Substitutions at the interface of a minibinder and a mycobacterial ASCH domain protein

The target was an ASCH domain-containing protein from Mycobacteriaceae: MRSSSGLRSPFPRDADGGRPPDHGAEPAGRSVGPRGLIVRDPYASKLLNGEKIWEIRGRPTQIRGPVVIVKQGTGKAYGIANLVRVLGPLDLDDLVTSPEVPPEERDELRRDGLPYLKTYAYVFTSPQWFEHPMSYRHPNGAVTWVRLPDLDLDDVEWLRS

The starting design was a 93-residue minibinder: MKEYMERFQKLLKERGGAKTKKKMAKVIKEFLERERERGIEELGLFGDILSYLLNQINKKFPDVKPELEKLHDKLDNITTEEFIKEVEKILSQ

Modelled complex:
């Protein structure tokens, strides 16, 4: 039972989320620390607040389970959420009609169209903020996923509610 | 990276045809070659960026959309050099 840290989804998706990320990519195990997803604000905060359920990406992933949320450009991790499914490829109508996408982001999508050649939704549940952001050392070349070997989830303080 | 994105955005605003397509391929080539010089050789690390750039090309030149989608699907199984050659081939049509 993987970290039932607030996880509730019973639906692991065998969707072909595609290949794992490459260089510096996730190994099959978990011996080197949790995985972090690099997310741009304000969408990182919206994910951790539970306002954004679908994180929109240009490639699928096989990664599932607890994912640390790293705010792009900050050098810090801010909380976790559980990656339960990957949907896609999705079209514009799928996204702009989905309440899992924040209204502001739906408006951007209506205005600008799909951002990627093929678009996927990473479906997150059970977001939890850390009480304090936690610094990490950003590896050269990491643009989507990062390992956080110095982050020990047993030692973090969680923001209540 | 910012330099290349700015150059690409300028090309999106041209009225362009075949000449603009070739310039776009060149920007992508120079970007990827520069990142390789920095030791970043795995094409998949740029997956979202490349998906974005190819999508912008598809919006401007819908005729190449099927070929660019096939190329995007190969990102995990193709070298940087092969990717550059495929982009150049597709955008030279």
């Amino acid at each position: 039972m993987r970290s039932s840290s607030g996880l509730r989804s019973p639906f692991p998706r065998d969707a072909d989320g595609g290949r794992p990320p490459d260089h510096g990519a996730e190994p099959a195990g978990r011996s080197v620390g949790p995985r972090g997803l690099i997310v741009r604000d304000p969408y990182a905060s919206k994910l951790l607040n539970g306002e954004k359920i679908w994180e929109i990406r240009g490639r699928p992933t096989q990664i599932r389970g607890p994912v640390v949320i790293v705010k792009q450009g900050t050098g810090k991790a801010y909380g976790i959420a559980n990656l339960v499914r990957v949907l896609g490829p999705l079209d514009l109508d799928d996204l702009v009609t989905s309440p899992e996408v924040p209204p502001e982001e739906r408006d951007e999508l209506r205005r600008d169209g799909l951002p990627y050649l093929k678009t996927y939704a990473y479906v997150f549940t059970s977001p939890q903020w850390f009480e304090h952001p936690m610094s990490y050392r950003h590896p050269n070349g990491a643009v989507t996923w990062v390992r956080l070997p110095d982050l020990d989830l047993d030692d973090v303080e969680w923001l209540r509610s | 990276m910012k330099e290349y994105m700015e150059r690409f955005q300028k090309l999106l605003k041209e009225r362009g045809g075949a000449k603009t397509k070739k310039k776009m391929a060149k920007v992508i080539k120079e970007f990827l070659e520069r990142e390789r010089e920095r030791g970043i050789e795995e094409l998949g690390l740029f997956g979202d960026i490349l998906s974005y750039l190819l999508n912008q090309i598809n919006k401007k030149f819908p005729d190449v959309k099927p070929e660019l989608e096939k190329l995007h699907d190969k990102l995990d199984n193709i070298t940087t050099e092969e990717f550059i050659k495929e982009v150049e081939k597709i955008l030279s049509q």

The site centered on two stretches of the target, the basic R57 to R59 and a loop displaying P115, Y116, L117 and K118. The binder met them with its third helix (including D48, S51 and N55), its fourth helix (E69 to L75) and the loop residue D76. All structures and outcomes here were computed rather than measured, so every effect on binding is a prediction.

Round 1 applied L45->M/S51->F/Y52->F to the starting design. Loop residue L45 grazed target G141 and V143, S51 and Y52 lay against target Y116, and S51 hydrogen-bonded to the target L117 backbone. Predicted binding was reduced, and no reliable pose emerged. Phenylalanine may have been too bulky for the serine's place.

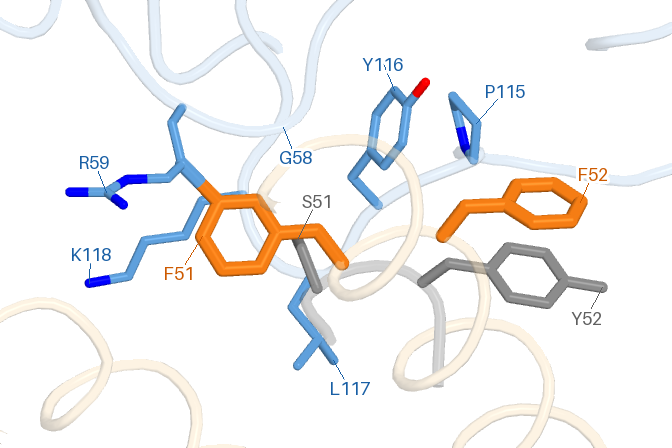
S51->F/Y52->F near target Y116 and L117, with old side chains gray, new ones orange and target residues blue. Dashes in these pictures mark polar contacts in a single prediction; some don't hold up in repeat predictions, and the text doesn't count them.

Round 2 tried S51->D/N58->Y, changing that serine and a third-helix asparagine that brushed target L117. The pair underperformed in silico, leaving its contacts uncertain. Aspartate cannot donate a side-chain hydrogen bond as serine can, which may have mattered.

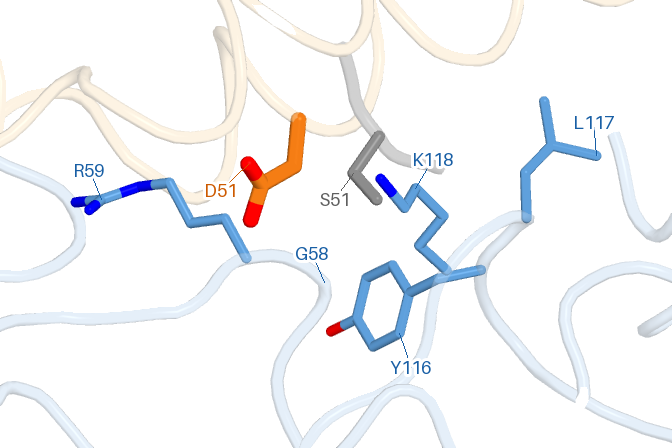
S51->D beside target Y116, L117 and K118.

In round 3, L45->I/G47->S altered light contacts with target G141 and V143 (from L45) and R59 (from G47). It was predicted to weaken binding. The variant could not be placed confidently, and such faint contacts do not explain the loss.

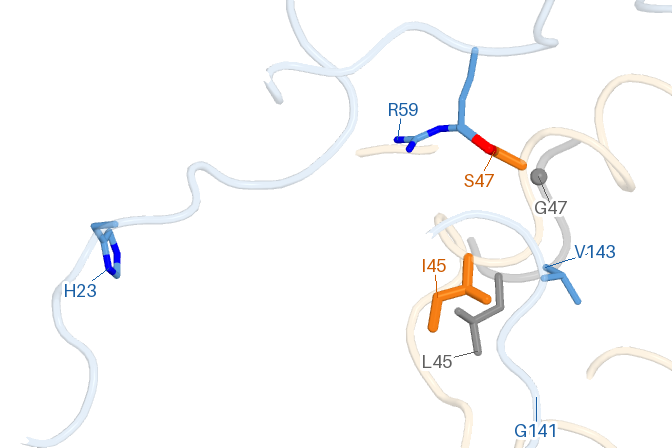
L45->I/G47->S with target R59, G141 and V143.

Round 4 introduced D48->T/S51->N/N55->I. On either side of S51, D48 formed a salt bridge with target R57 and hydrogen bonds to the target G58 and R59 backbone, while N55 bonded to the target L114 backbone and rested on P115 to L117. The set was expected to hurt. Its pose was unresolved, plausibly because several polar anchors were disturbed together.

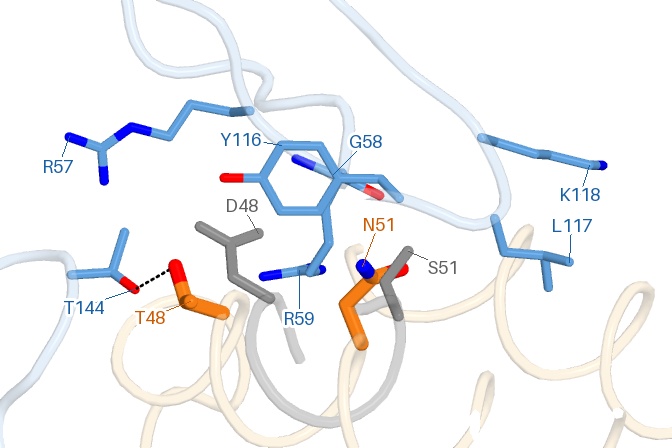
D48->T/S51->N among target R57, G58, Y116 and L117.

Round 5, L45->N/D48->W, replaced the loosely engaged leucine and the partner of target R57. It was expected to reduce affinity, and gave no dependable structure. Tryptophan offers bulk where a compact negative charge probably fitted better.

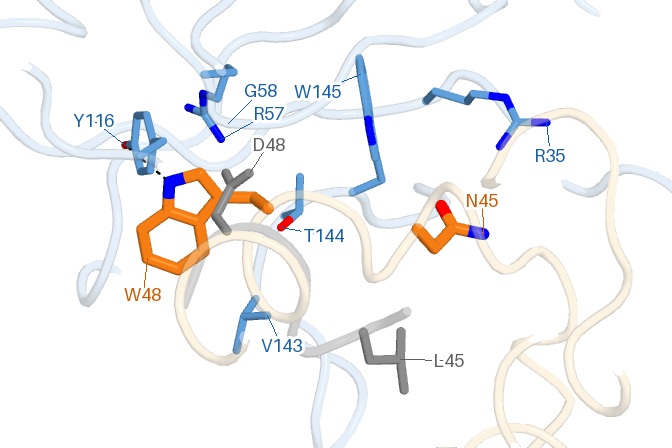
L45->N/D48->W near target R57, Y116 and V143.

Round 6 tested L54->Y/L75->F, at leucines that skimmed target L117 and leaned on target R59, respectively. Predicted binding was reduced. No trustworthy pose resulted, but the rings may have crowded the interface or the binder's own helices.

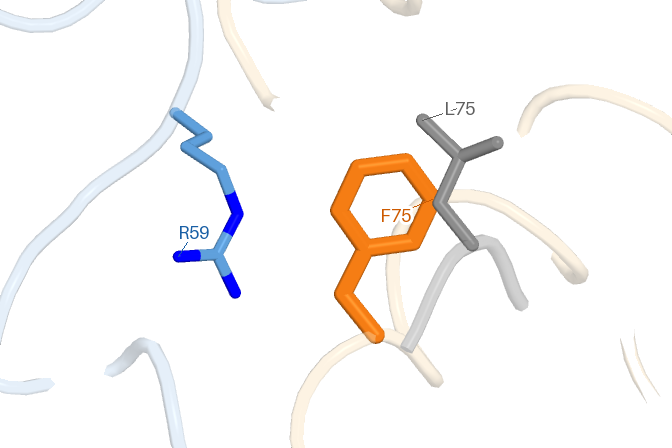
L75->F next to target R59.

Round 7 combined D48->F/N55->V/D73->Y, at residues bonded to target R57, L114 and K118, respectively. The combination was predicted to weaken binding. Its placement was uncertain, and removing two salt-bridging acids was a likely cause.

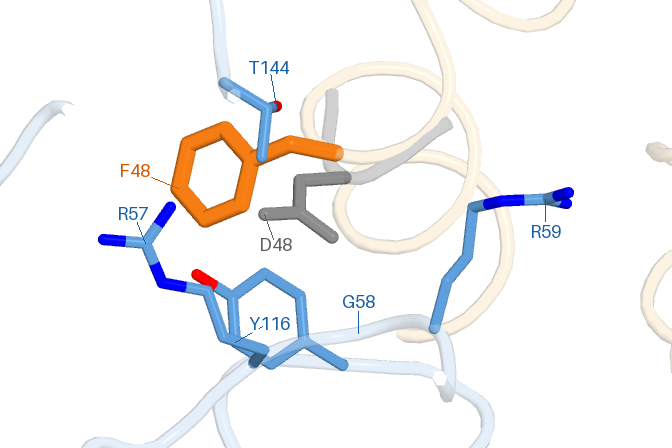
D48->F overlaid on the earlier pose, with target R57, R59 and Y116.

In round 8, D48->L/E69->Q changed the acid paired with target R57 and another lying against target L117. This variant underperformed in silico, with no clear binding mode. Less negative charge presumably suited this basic site poorly.

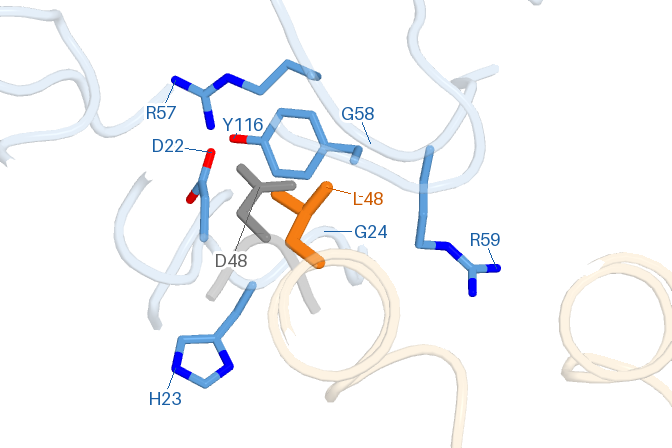
D48->L with target R57, G58, R59 and Y116.

Round 9 made N55->F/H72->N/D76->E. N55 held the target L114 backbone, H72 bonded to the target G58 backbone and touched L117, and D76 formed a salt bridge with target R59. Together the substitutions were expected to hurt. Without a credible pose, none could be singled out, though phenylalanine could not have kept the asparagine's hydrogen bond.

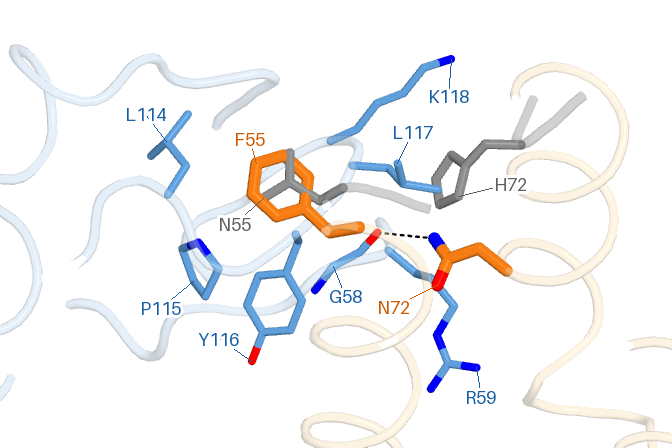
N55->F/H72->N around target G58, L114 and L117.

Round 10 brought L54->K/E69->K/D76->L to two neighbors of target L117 and the partner of target R59. Predicted binding was reduced, and the new contacts could not be assigned. Target R59 and K118 may have repelled the more positive surface.

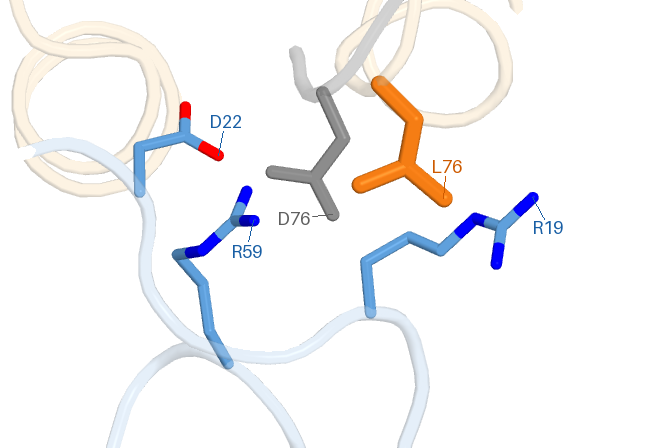
D76->L overlaid on the earlier pose, near target R59.

Round 11 used S51->Y/E69->F, at residues that both contacted target L117. The change was expected to reduce affinity. The geometry remained doubtful, but a ring at position 51 could have prevented the two backbones from meeting.

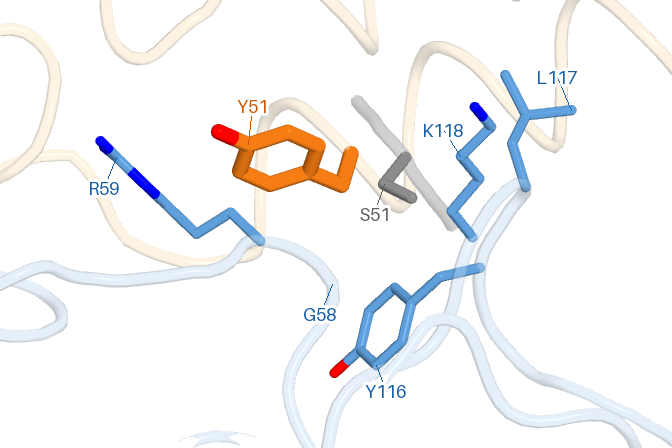
S51->Y near target Y116 and L117.

In round 12, D48->L/Y52->M/N55->F replaced three residues surrounding target Y116. The trio underperformed in silico and yielded no convincing complex. Hydrophobic side chains apparently could not stand in for the polar bonds of D48 and N55.

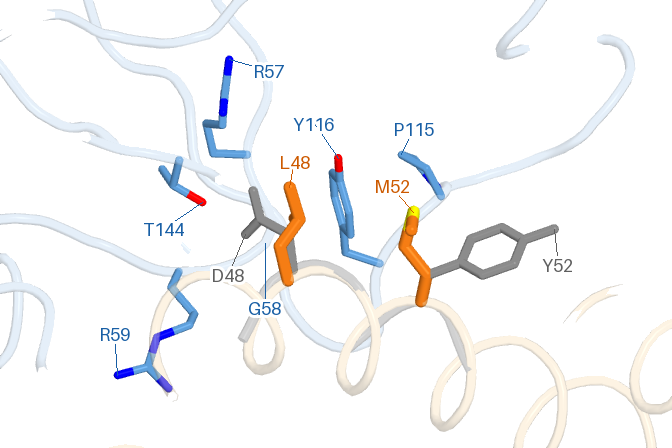
D48->L/Y52->M overlaid on the earlier pose, with target R57 and Y116.

Round 13 tried D48->P/N55->D/E69->S, at contacts with target R57, L114 and L117, respectively. It was predicted to weaken binding, so the starting design remained the current lead. No firm pose was found; proline removed the charge at position 48 and may also have distorted the helix.

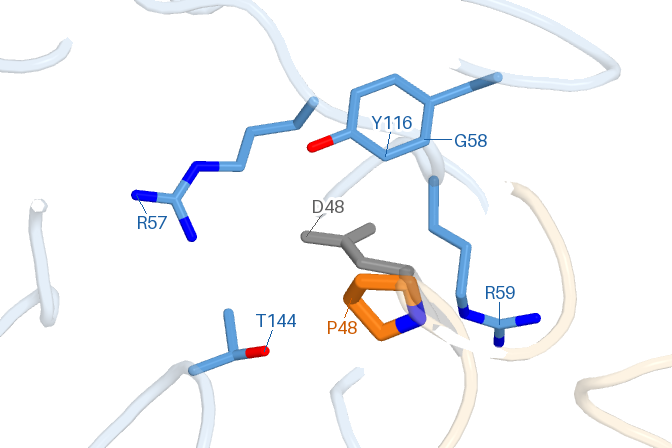
D48->P overlaid on the earlier pose, beside target R57, G58 and R59.

Round 14 placed E42->T/L43->D/L45->E in the loop before the third helix. E42 and L43 had no consistent target contact, and L45 only grazed target G141 and V143. Predicted binding was improved, and this design became the current lead.

In a shifted pose, E45 lay against target R40 and formed a salt bridge with it, D43 hydrogen-bonded to target Q72, and T42 brushed target H138 and G141 to V143. Binder M5 also reached target P115, and binder E69 met target K118. Trading underused leucines for acids with polar partners probably extended the interface, although no substitution was tested alone.

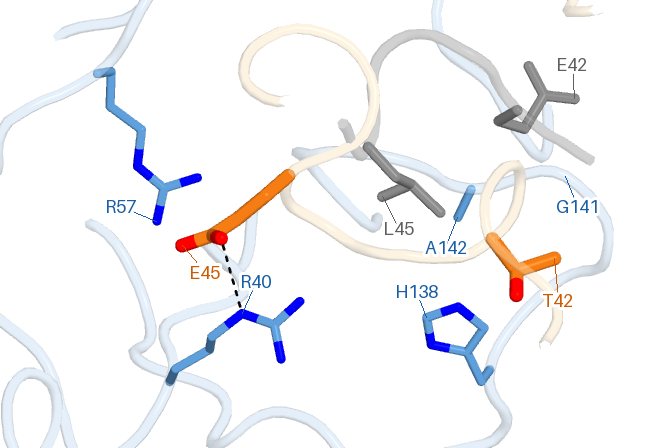
E42->T/L45->E near target R40, H138 and G141, with the old binder overlaid on the new pose.

Round 15 added G47->Q/D48->L/D76->M. G47 sat at the edge of target R59, while D48 and D76 formed salt bridges with target R57 and R59. The set was expected to reduce affinity sharply and was dropped. Its pose was unreliable, likely because both arginines lost their acidic partners.

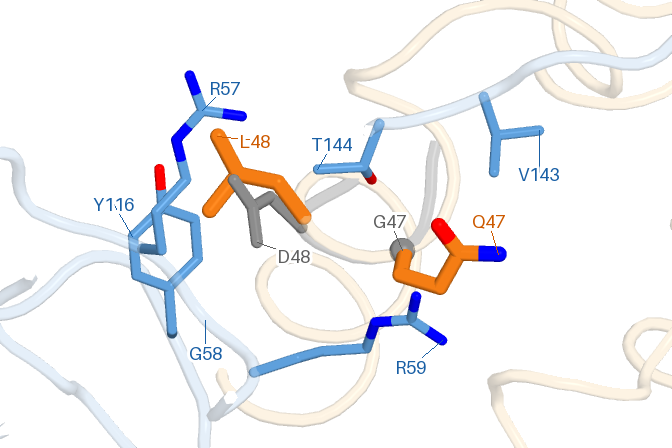
G47->Q/D48->L overlaid on the earlier pose, with target R57, R59 and Y116.

Round 16 tested N58->F/H72->N/S92->N. In the current lead, N58 rested on target L117, H72 bonded to the target G58 backbone and touched L117 and K118, and S92 had no regular partner. The variant outperformed the current lead in silico and replaced it.

The pose moved, with F58 against target L117, N72 touching the same leucine and making a backbone hydrogen bond to target R59, and N92 still unengaged. A phenyl ring plausibly suited the leucine better than an amide did. There were apparent costs: D48 lost its salt bridge to target R57 while settling against G58, binder M5 left target P115, and binder K2 approached the like-charged target R57. H72->N had also appeared in round 9, so its own contribution remained unclear.

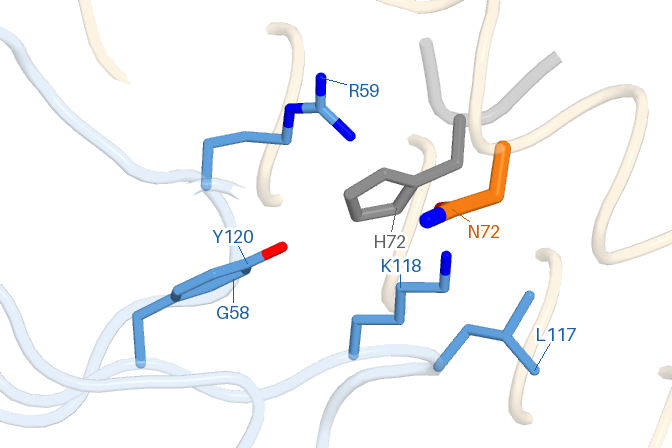
H72->N among target G58, R59, L117 and K118.

Round 17 made M1->E/L54->V/N72->D. M1 lightly touched target R40, L54 and N72 lay against target L117, and N72 also bonded to target R59. Predicted binding was greatly reduced, and the current lead stayed. The contacts could not be resolved, but valine may have loosened the packing around target L117, and a charge beside that leucine may have been costly.

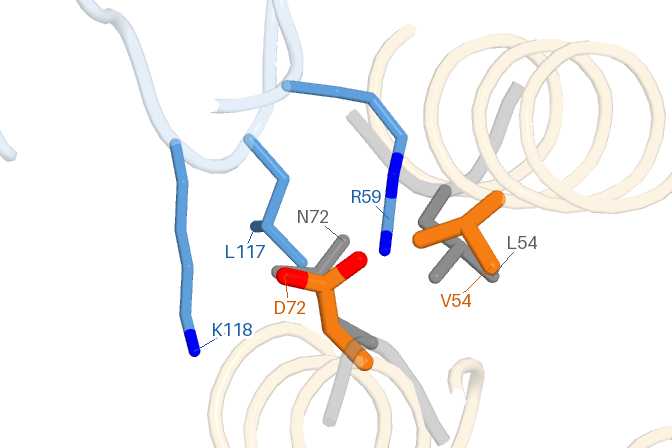
L54->V/N72->D with target R59, L117 and K118.

Round 18 introduced K10->E/T42->K. K10, in the first helix, had no stable target contact, and T42 skimmed target N140 and A142. The pair was predicted to strengthen binding substantially and was kept.

E10 still had no steady partner, and K42 only brushed target Q72 and V143, so their own contacts do not explain the gain. The pose shifted, however. Binder K2 left target R57 and settled on target Y43, while binder Y4 packed against target R40 and D43 gained a salt bridge to it. D48 lost its packing with target G58, and N55 a hydrogen bond to the target P115 backbone. The benefit was probably indirect, through less repulsion and a fuller grip on target R40.

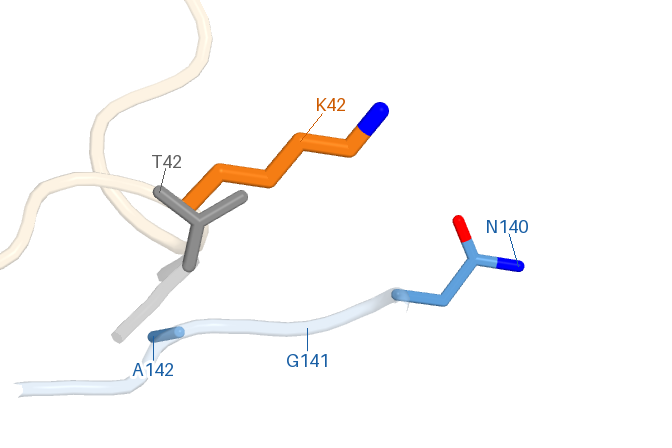
T42->K near target N140, G141 and A142, with the old binder overlaid on the new pose.

The best design overall carried K10->E/E42->K/L43->D/L45->E/N58->F/H72->N/S92->N. It far outperformed the starting design in silico and had a confidently modeled interface: MKEYMERFQELLKERGGAKTKKKMAKVIKEFLERERERGIEKDGEFGDILSYLLNQIFKKFPDVKPELEKLNDKLDNITTEEFIKEVEKILNQ

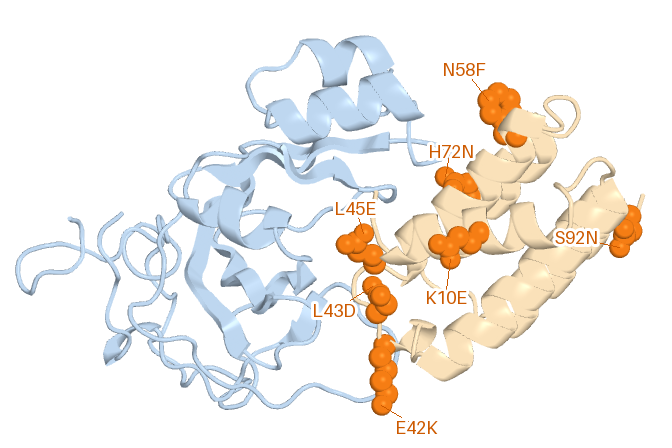
The final complex, with the target pale blue, the binder pale orange and side chains that differ from the start as orange spheres.

The predictions favored a binder that met the target's arginines with acids: D48 at R57, D76 at R59, and D43 and E45 at R40. Along the target's L114 to L117 loop, they favored a small serine at binder position 51 and an asparagine at 55, both bonding to backbone. Hydrophobic and aromatic side chains completed the fit, with binder M5 and Y52 on target Y116, binder L54 and F58 on target L117, and binder Y4 and L75 on target R40 and R59. Binder position 72 accommodated histidine or asparagine.

The predictions disfavored sets that removed the charge at binder position 48 or 76, enlarged S51, replaced L54 or N55, or put an acid at 72. Because substitutions always came in groups, these preferences are inferences. Overall, the models favored preserving the central polar anchors and adding complementary contacts at the loosely engaged rim.